What Makes a Better Minibinder for a DUF6275 Family Protein

The target was a DUF6275 family protein from Veillonella caviae.

Target sequence: MTNQAGLIAQVESIAKNVYISELGYAVTDVTPDNLYLVWFSKTLQNWKALVSGKNVGEYLEITHNGDKGETYIDVYLKRMNVVIKDGEDYASLEG

Starting binder sequence: GEKEVFEELKAIFYRILKNSPIAEKMNDSQMEFHAASMAKATVDAYKNGQGEYVEPAFAKSEEDKKKIYEIAAKV

Modelled complex:
Amino acid sequence: MTNQAGLIAQVESIAKNVYISELGYAVTDVTPDNLYLVWFSKTLQNWKALVSGKNVGEYLEITHNGDKGETYIDVYLKRMNVVIKDGEDYASLEG
Amino acid sequence: GEKEVFEELKAIFYRILKNSPIAEKMNDSQMEFHAASMAKATVDAYKNGQGEYVEPAFAKSEEDKKKIYEIAAKV
């Protein structure tokens, strides 16, 4: 894995496999058109990527430690989103 | 200095995250965490003179790409 295009293809392949095999998505949910790479950085044999997809709920942080020959996939999901607008908080319940 | 470069990069990465499709899947704390992580990785890469930065597919602004490279070169 020695060039940028090859590393990006590997990242997308890893992401696809995680979404299908670990997270239960259909192949049609994780096509190249549906996946997107947000960020990628490489220093020597180490690299990191931030990836998600249009038809999936989770985002992935993929880290490769080239010194150990290991790849880690951190699966993230926003647990809660609460919106409180000015004038619409608890106090605005007219209680 | 290095801290100023980090903060400038963090601000740019935060904006990139906020304006990308991934923002729908992050709260503000997650965006700040990953922006900080991206900035630190960039600083560390340029500090060692061996780093390689690859622009993400959803970083559409050529101005942002140019700024990142210009700021990182100050390390």

All structures and changes in binding described here were predicted by computation, and none was observed experimentally.

1. Changing K to E at position 25 and V to F at position 54 of the starting binder shifted predicted binding very unfavorably. K25, in the binder's second helix, had hydrogen bonded to the target's Y36 and S52 and to the backbone of G53 and V56, while strand residue V54 had only grazed target F40. The mutant could not be placed reliably. Glutamate cannot donate hydrogen bonds as lysine does, which may explain the loss, although the two changes were not separated.

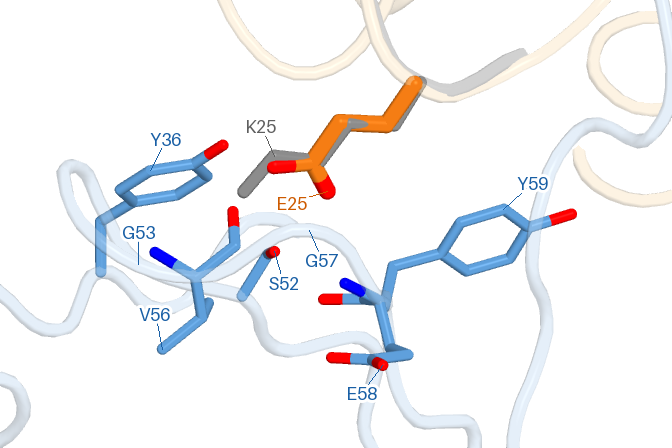
K to E at position 25, overlaid on the earlier pose near target Y36, S52, G53 and V56, with the old side chain gray, the new one orange and target residues blue. In every panel, a dashed line is a polar contact in that particular model; the discussion ignores those that don't recur across predictions.

2. Modeling suggested that, upon changing Q to E at position 50 and A to E at position 57, the binder roughly retained its affinity. Loop residue 50 still lay against target L44. Strand residue 57 lost its backbone hydrogen bond to target L37, and the salt bridge from binder E52 to target K42 disappeared, so neither seemed indispensable. The starting sequence remained the working design.

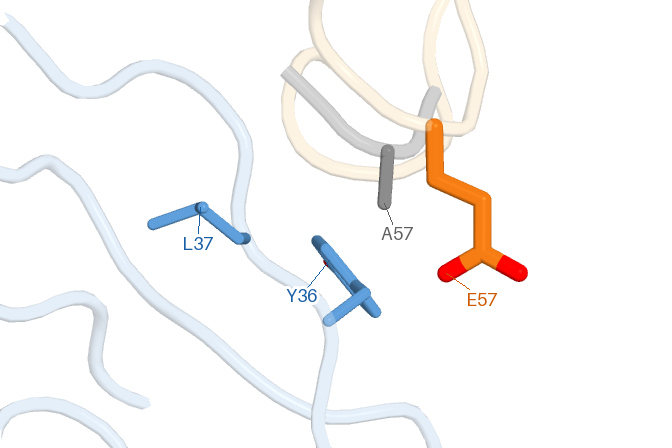
A to E at position 57, beside target Y36 and L37.

3. Carrying K to S at position 25 and E to D at position 52, the binder was expected to attach far less firmly. No dependable complex emerged. Serine is probably too short to reach the lysine's partners, and aspartate shortens the loop side chain that had paired with target K42. Since that salt bridge had just appeared dispensable, position 25 was the likelier cause.

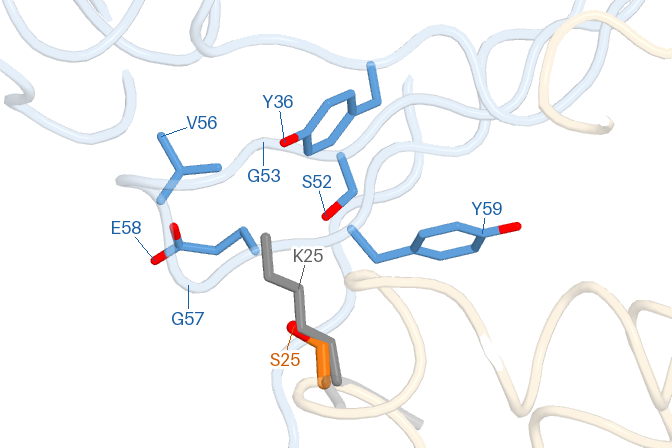
K to S at position 25, with target Y36, S52, G53 and V56.

4. Changing M to Y at position 26 and V to A at position 54 seemed to diminish predicted affinity greatly. M26, in the loop after the binder's second helix, had rested on target Y59. A rigid ring may fit there less readily than flexible methionine, and alanine may support the binder's strand less well than valine, but the mutant's position was too uncertain to tell.

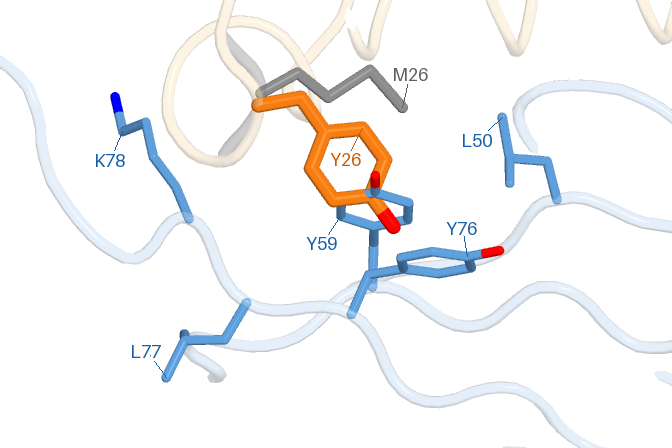
M to Y at position 26, overlaid on the earlier pose near target L50, Y59 and Y76.

5. The model suggested that K to S at position 25, with V to Q at position 54, left affinity far lower than before. The binding arrangement was again unresolved. Serine had now fared badly alongside two different changes, consistent with a need for lysine's long reach toward the target's G53 and V56 backbone.

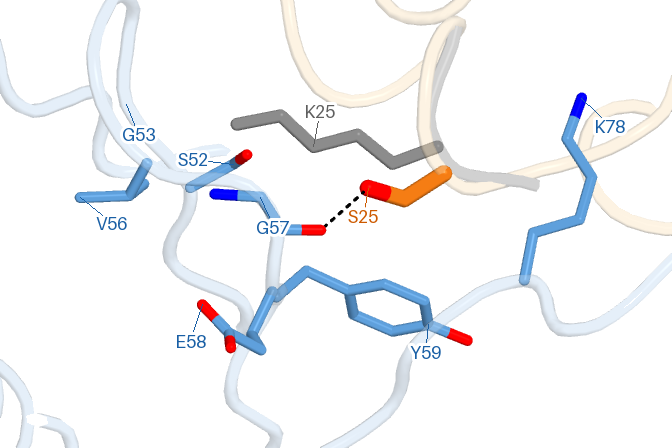
K to S at position 25, near target S52, G53, V56 and G57.

6. For the mutant with L to K at position 17 and E to T at position 52, predicted affinity fell sharply relative to the working design. L17, in the binder's first helix, had lightly touched target V38 and L50, and the mutant had no trustworthy placement. Lysine would bring a charge near these nonpolar residues, while threonine could not form a salt bridge with target K42.

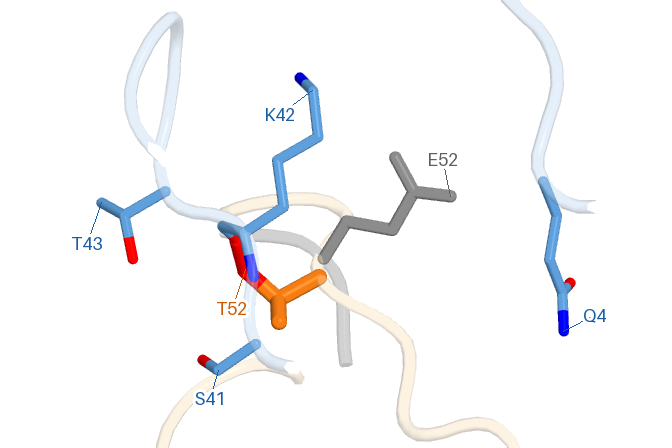
E to T at position 52, near target S41, K42 and T43.

7. Changing L to Y at position 17 and I to V at position 22 moved predicted binding strongly in the unfavorable direction. I22, in the binder's second helix, had nestled among target Y36, V38, L50, S52 and Y59. Valine removes a carbon from this largely hydrophobic site, and tyrosine adds bulk and a hydroxyl nearby. Without a credible complex, neither could be singled out.

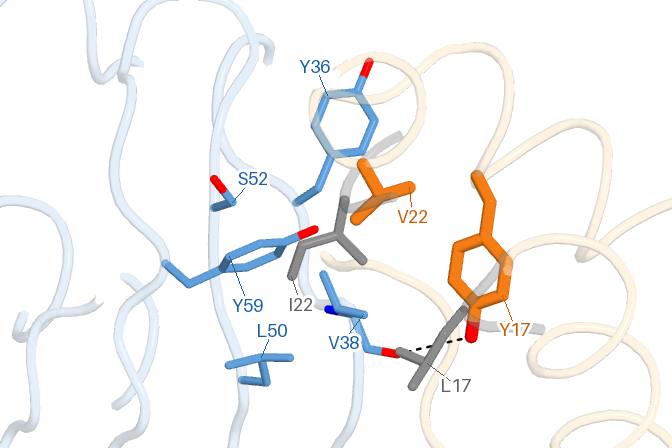
I to V at position 22 and L to Y at position 17, with target Y36, V38, L50 and Y59.

8. Modeling indicated that, upon changing I to A at position 22 and E to K at position 52, the binder lost much of its affinity. It found no well-defined position on the target. Alanine would leave much of the space beside target V38 and Y59 unfilled, and the reversed charge could repel target K42.

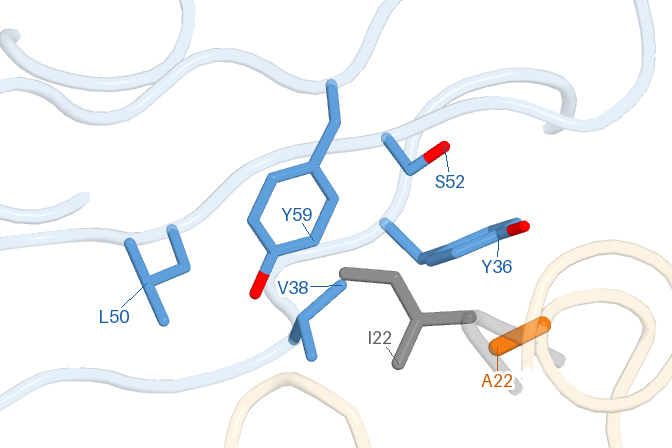
I to A at position 22, among target Y36, V38, L50, S52 and Y59.

9. With L to E at position 17 and V to Q at position 54, the binder was predicted to hold the target much more loosely. Its placement was unreliable. Both changes made a hydrophobic side chain polar, and because the original residues had hardly met the target, the damage may have extended to the binder's own core.

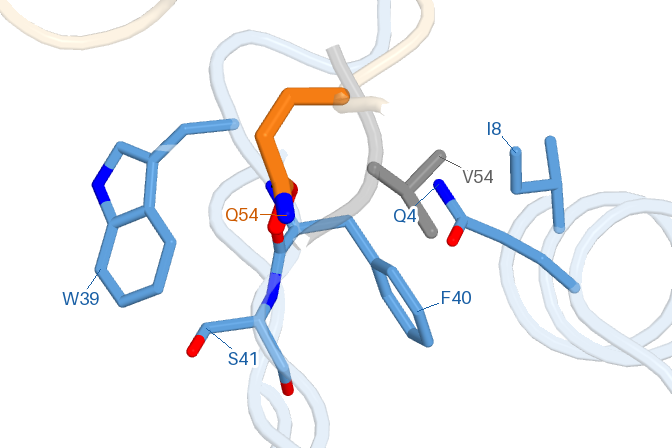
V to Q at position 54, near target W39, F40 and S41.

10. Changing K to G at position 25 and A to R at position 57 appeared to weaken computed affinity severely. No convincing complex was obtained. Glycine removes the side chain that had bonded to target Y36, S52, G53 and V56, and it tends to destabilize helices. Arginine added bulk and charge near target L37, with unknown effect.

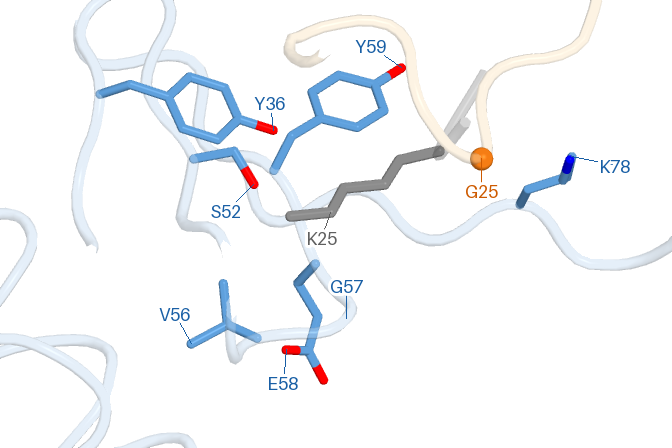
K to G at position 25, overlaid on the earlier pose near target Y36, S52, V56 and G57.

11. The model suggested that N to D at position 27, with T to I at position 42, left affinity higher than before. Loop residue 27 still only brushed target K78, and residue 42, in the third helix, made no lasting target contact in either form. Elsewhere, binder S37 gained a hydrogen bond to target K48, binder Y53 met target L44, and binder E55 paired its backbone with target K42. The binder's K25 lost its bond to target Y36, and its E52 lost the salt bridge. Aspartate may suit the nearby lysine, and isoleucine may stabilize the binder's fold, but their own contacts did not explain the gain. This mutant became the working design.

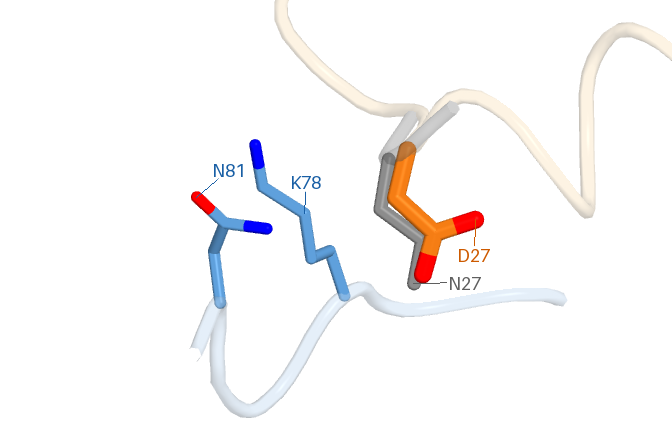
N to D at position 27, with target K78 and N81.

12. For the mutant with H to L at position 34 and A to H at position 57, predicted affinity dropped steeply. H34, in the binder's third helix, had lain against target W39, Y59 and Y76 and hydrogen bonded to Y59. Leucine touched only W39 and L50, and binder S37 lost its bond to target K48. Residue 57, whose backbone partner in the working design was now target F40, kept that bond and exchanged contact with target Q4 for I8. The loss of histidine's polar ring at position 34 was thus the more plausible cause.

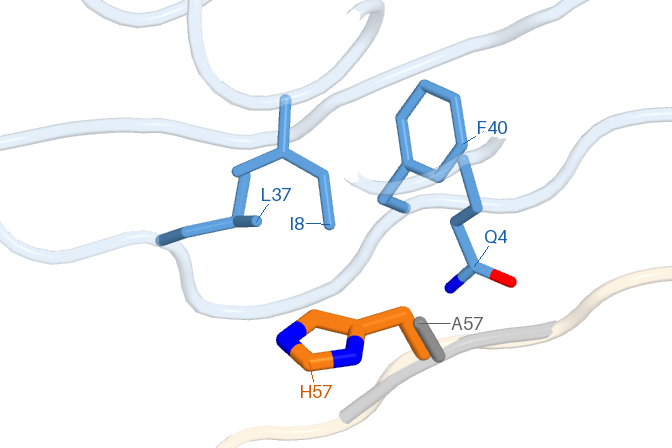
A to H at position 57, near target Q4, I8, L37 and F40.

13. Placed in the working design, E to F at position 24 and K to F at position 25 shifted modeled binding very unfavorably. Binder E24 had only skimmed target K78, but K25 had still bonded to target S52, G53 and V56. The mutant's location was indeterminate. Phenylalanine cannot make those side-chain hydrogen bonds, and adjacent aromatic rings probably suited this polar patch poorly.

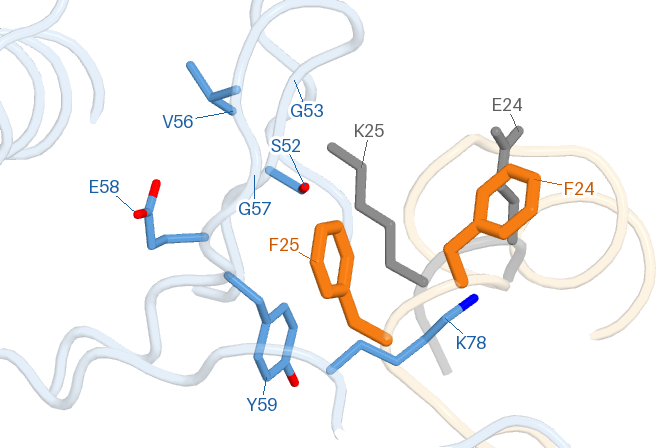
E to F at position 24 and K to F at position 25, with target S52, G53, V56 and K78.

14. Modeling suggested that, upon changing M to H at position 38 and Y to E at position 53, the binder lost a great deal of affinity. M38, in its third helix, had fitted against target W39, S41 and K48, and loop residue Y53 had covered target L44. No reliable arrangement remained, perhaps because both changes put more polar groups where nonpolar surfaces had met.

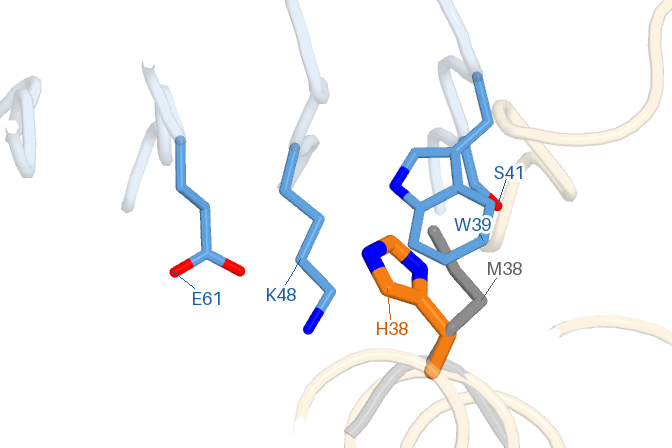
M to H at position 38, overlaid on the earlier pose near target W39, S41 and K48.

15. Carrying K to E at position 25 and M to L at position 26, the binder was expected to attach much less firmly. The model could not settle its position. Leucine preserved hydrophobic character beside target Y59, whereas glutamate would face backbone carbonyls with a negative charge. This again implicated position 25, without clearing leucine.

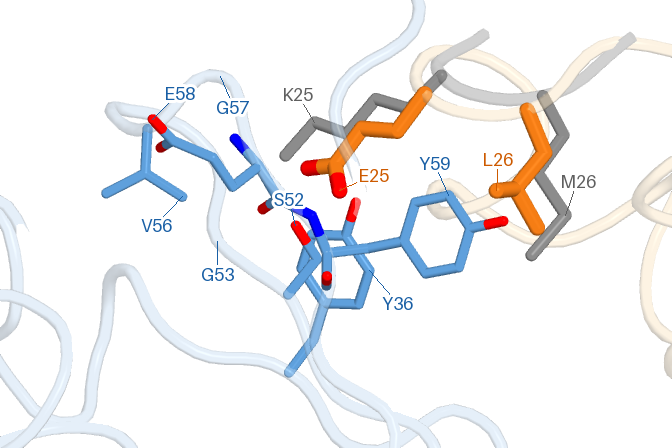
K to E at position 25 and M to L at position 26, overlaid on the earlier pose near target S52, G53, V56 and Y59.

16. Changing S to T at position 37 and Y to I at position 53 seemed to diminish predicted affinity substantially. The resulting complex was too uncertain to interpret. Threonine keeps a hydroxyl, but its branching might disturb the third helix or its bond to target K48. Isoleucine is hydrophobic but lacks the broad ring that had met target L44.

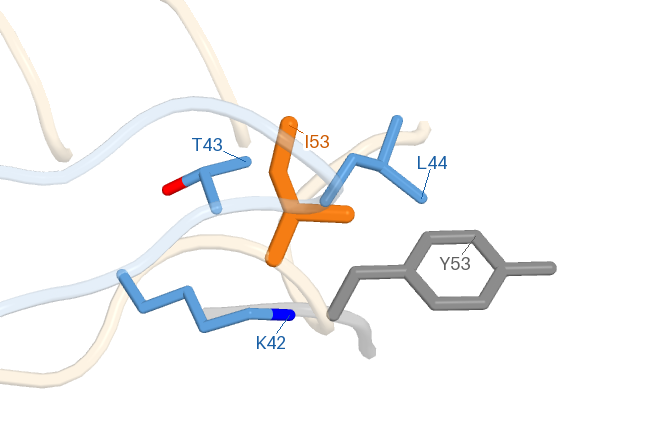
Y to I at position 53, overlaid on the earlier pose near target K42, T43 and L44.

17. The model suggested that L to F at position 17, with A to Y at position 59, left affinity lower than before. In the working design, binder L17 had rested on target W39, whereas phenylalanine lay against V38 and L50. Binder H34 also left W39, and binder I22 lost its backbone bond to target Y36. Loop residue 59 remained marginal, near target L37. New contacts from binder H34 and M38 to target L50 apparently did not compensate.

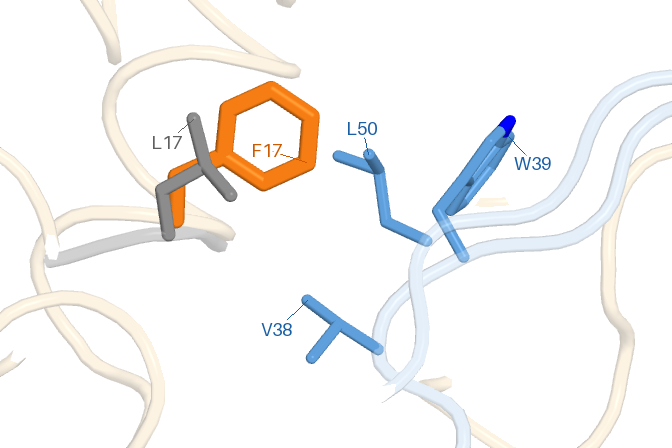
L to F at position 17, with target V38, W39 and L50.

18. For the mutant with L to F at position 17 and A to R at position 35, predicted affinity fell. Phenylalanine again moved to target V38 and L50, and binder H34 again left target W39, although binder P56 gained contact with it. Residue 35, in the third helix, lost its faint touch on W39, and binder S37 lost its bond to target K48. The repeated pattern suggested that leucine fitted beside the tryptophan better than a bulkier ring.

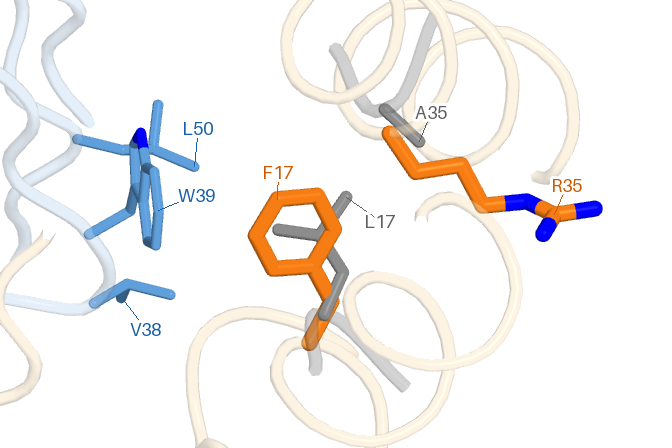
L to F at position 17 and A to R at position 35, near target V38, W39 and L50.

19. Changing I to V at position 22 and P to L at position 56 shifted predicted binding favorably. Valine kept the backbone bond to target Y36 and the contacts with V38 and Y59, but no longer pressed against Y36, L50 or S52. Leucine settled against target S41, which proline had only grazed, and its backbone amide may have suited the binder's strand better. Neither change was tested alone. Valine's tolerance here hinted that tyrosine at position 17 had harmed the seventh mutant, though the backgrounds differed. Both changes were kept.

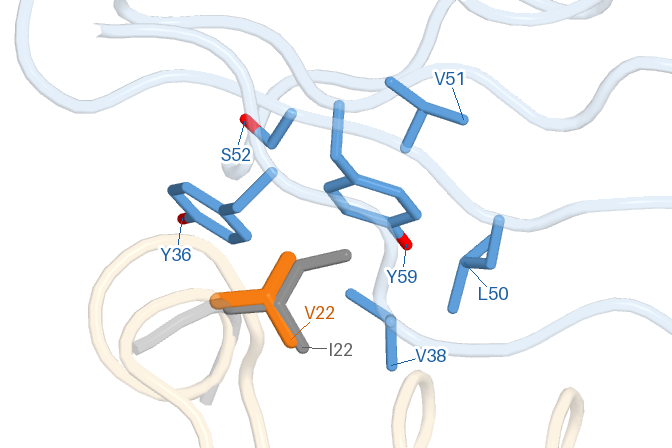
I to V at position 22, among target Y36, V38, L50 and Y59.

This last mutant was the best design overall, with a confidently modeled interface and predicted binding far better than at the start. It carried I to V at position 22, N to D at position 27, T to I at position 42 and P to L at position 56.

Final binder sequence: GEKEVFEELKAIFYRILKNSPVAEKMDDSQMEFHAASMAKAIVDAYKNGQGEYVELAFAKSEEDKKKIYEIAAKV

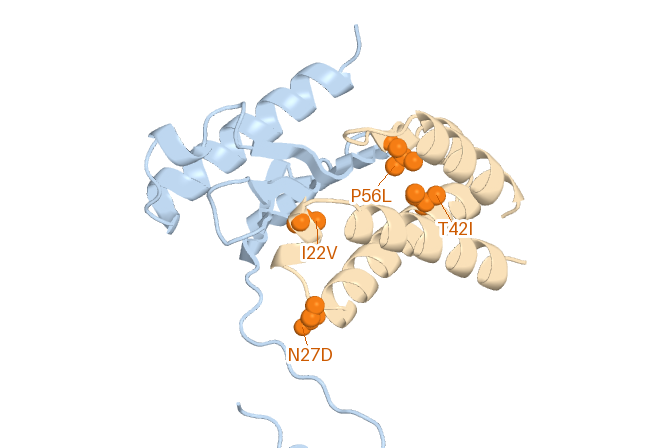
The whole final complex, with the target pale blue, the binder pale orange and side chains that differ from the start shown as orange spheres.

The predictions favored a binder that surrounded target W39 with F13, L17, H34, M38 and F58, and that placed a branched hydrophobic residue at position 22 against target V38 and Y59. Polar anchors bordered this patch: lysine at position 25 for target S52 and the G53 and V56 backbone, Q30 and H34 for target Y59, and serine at position 37 for target K48. The binder's strand paired its backbone with target K42 and F40 through positions 55 and 57, with E55 also forming a salt bridge to K42 and L56 meeting target S41. Binder M26 and Y53 covered target Y59 and L44, respectively.

Because changes always came in pairs, these preferences remained inferences. The predictions argued against replacing binder K25, putting charged or aromatic residues at position 17, shrinking residue 22 to alanine, or removing the hydrogen-bonding ring at position 34. They also favored keeping M26, S37, M38, Y53 and V54, since every mutant that altered one of them was predicted to bind far more weakly.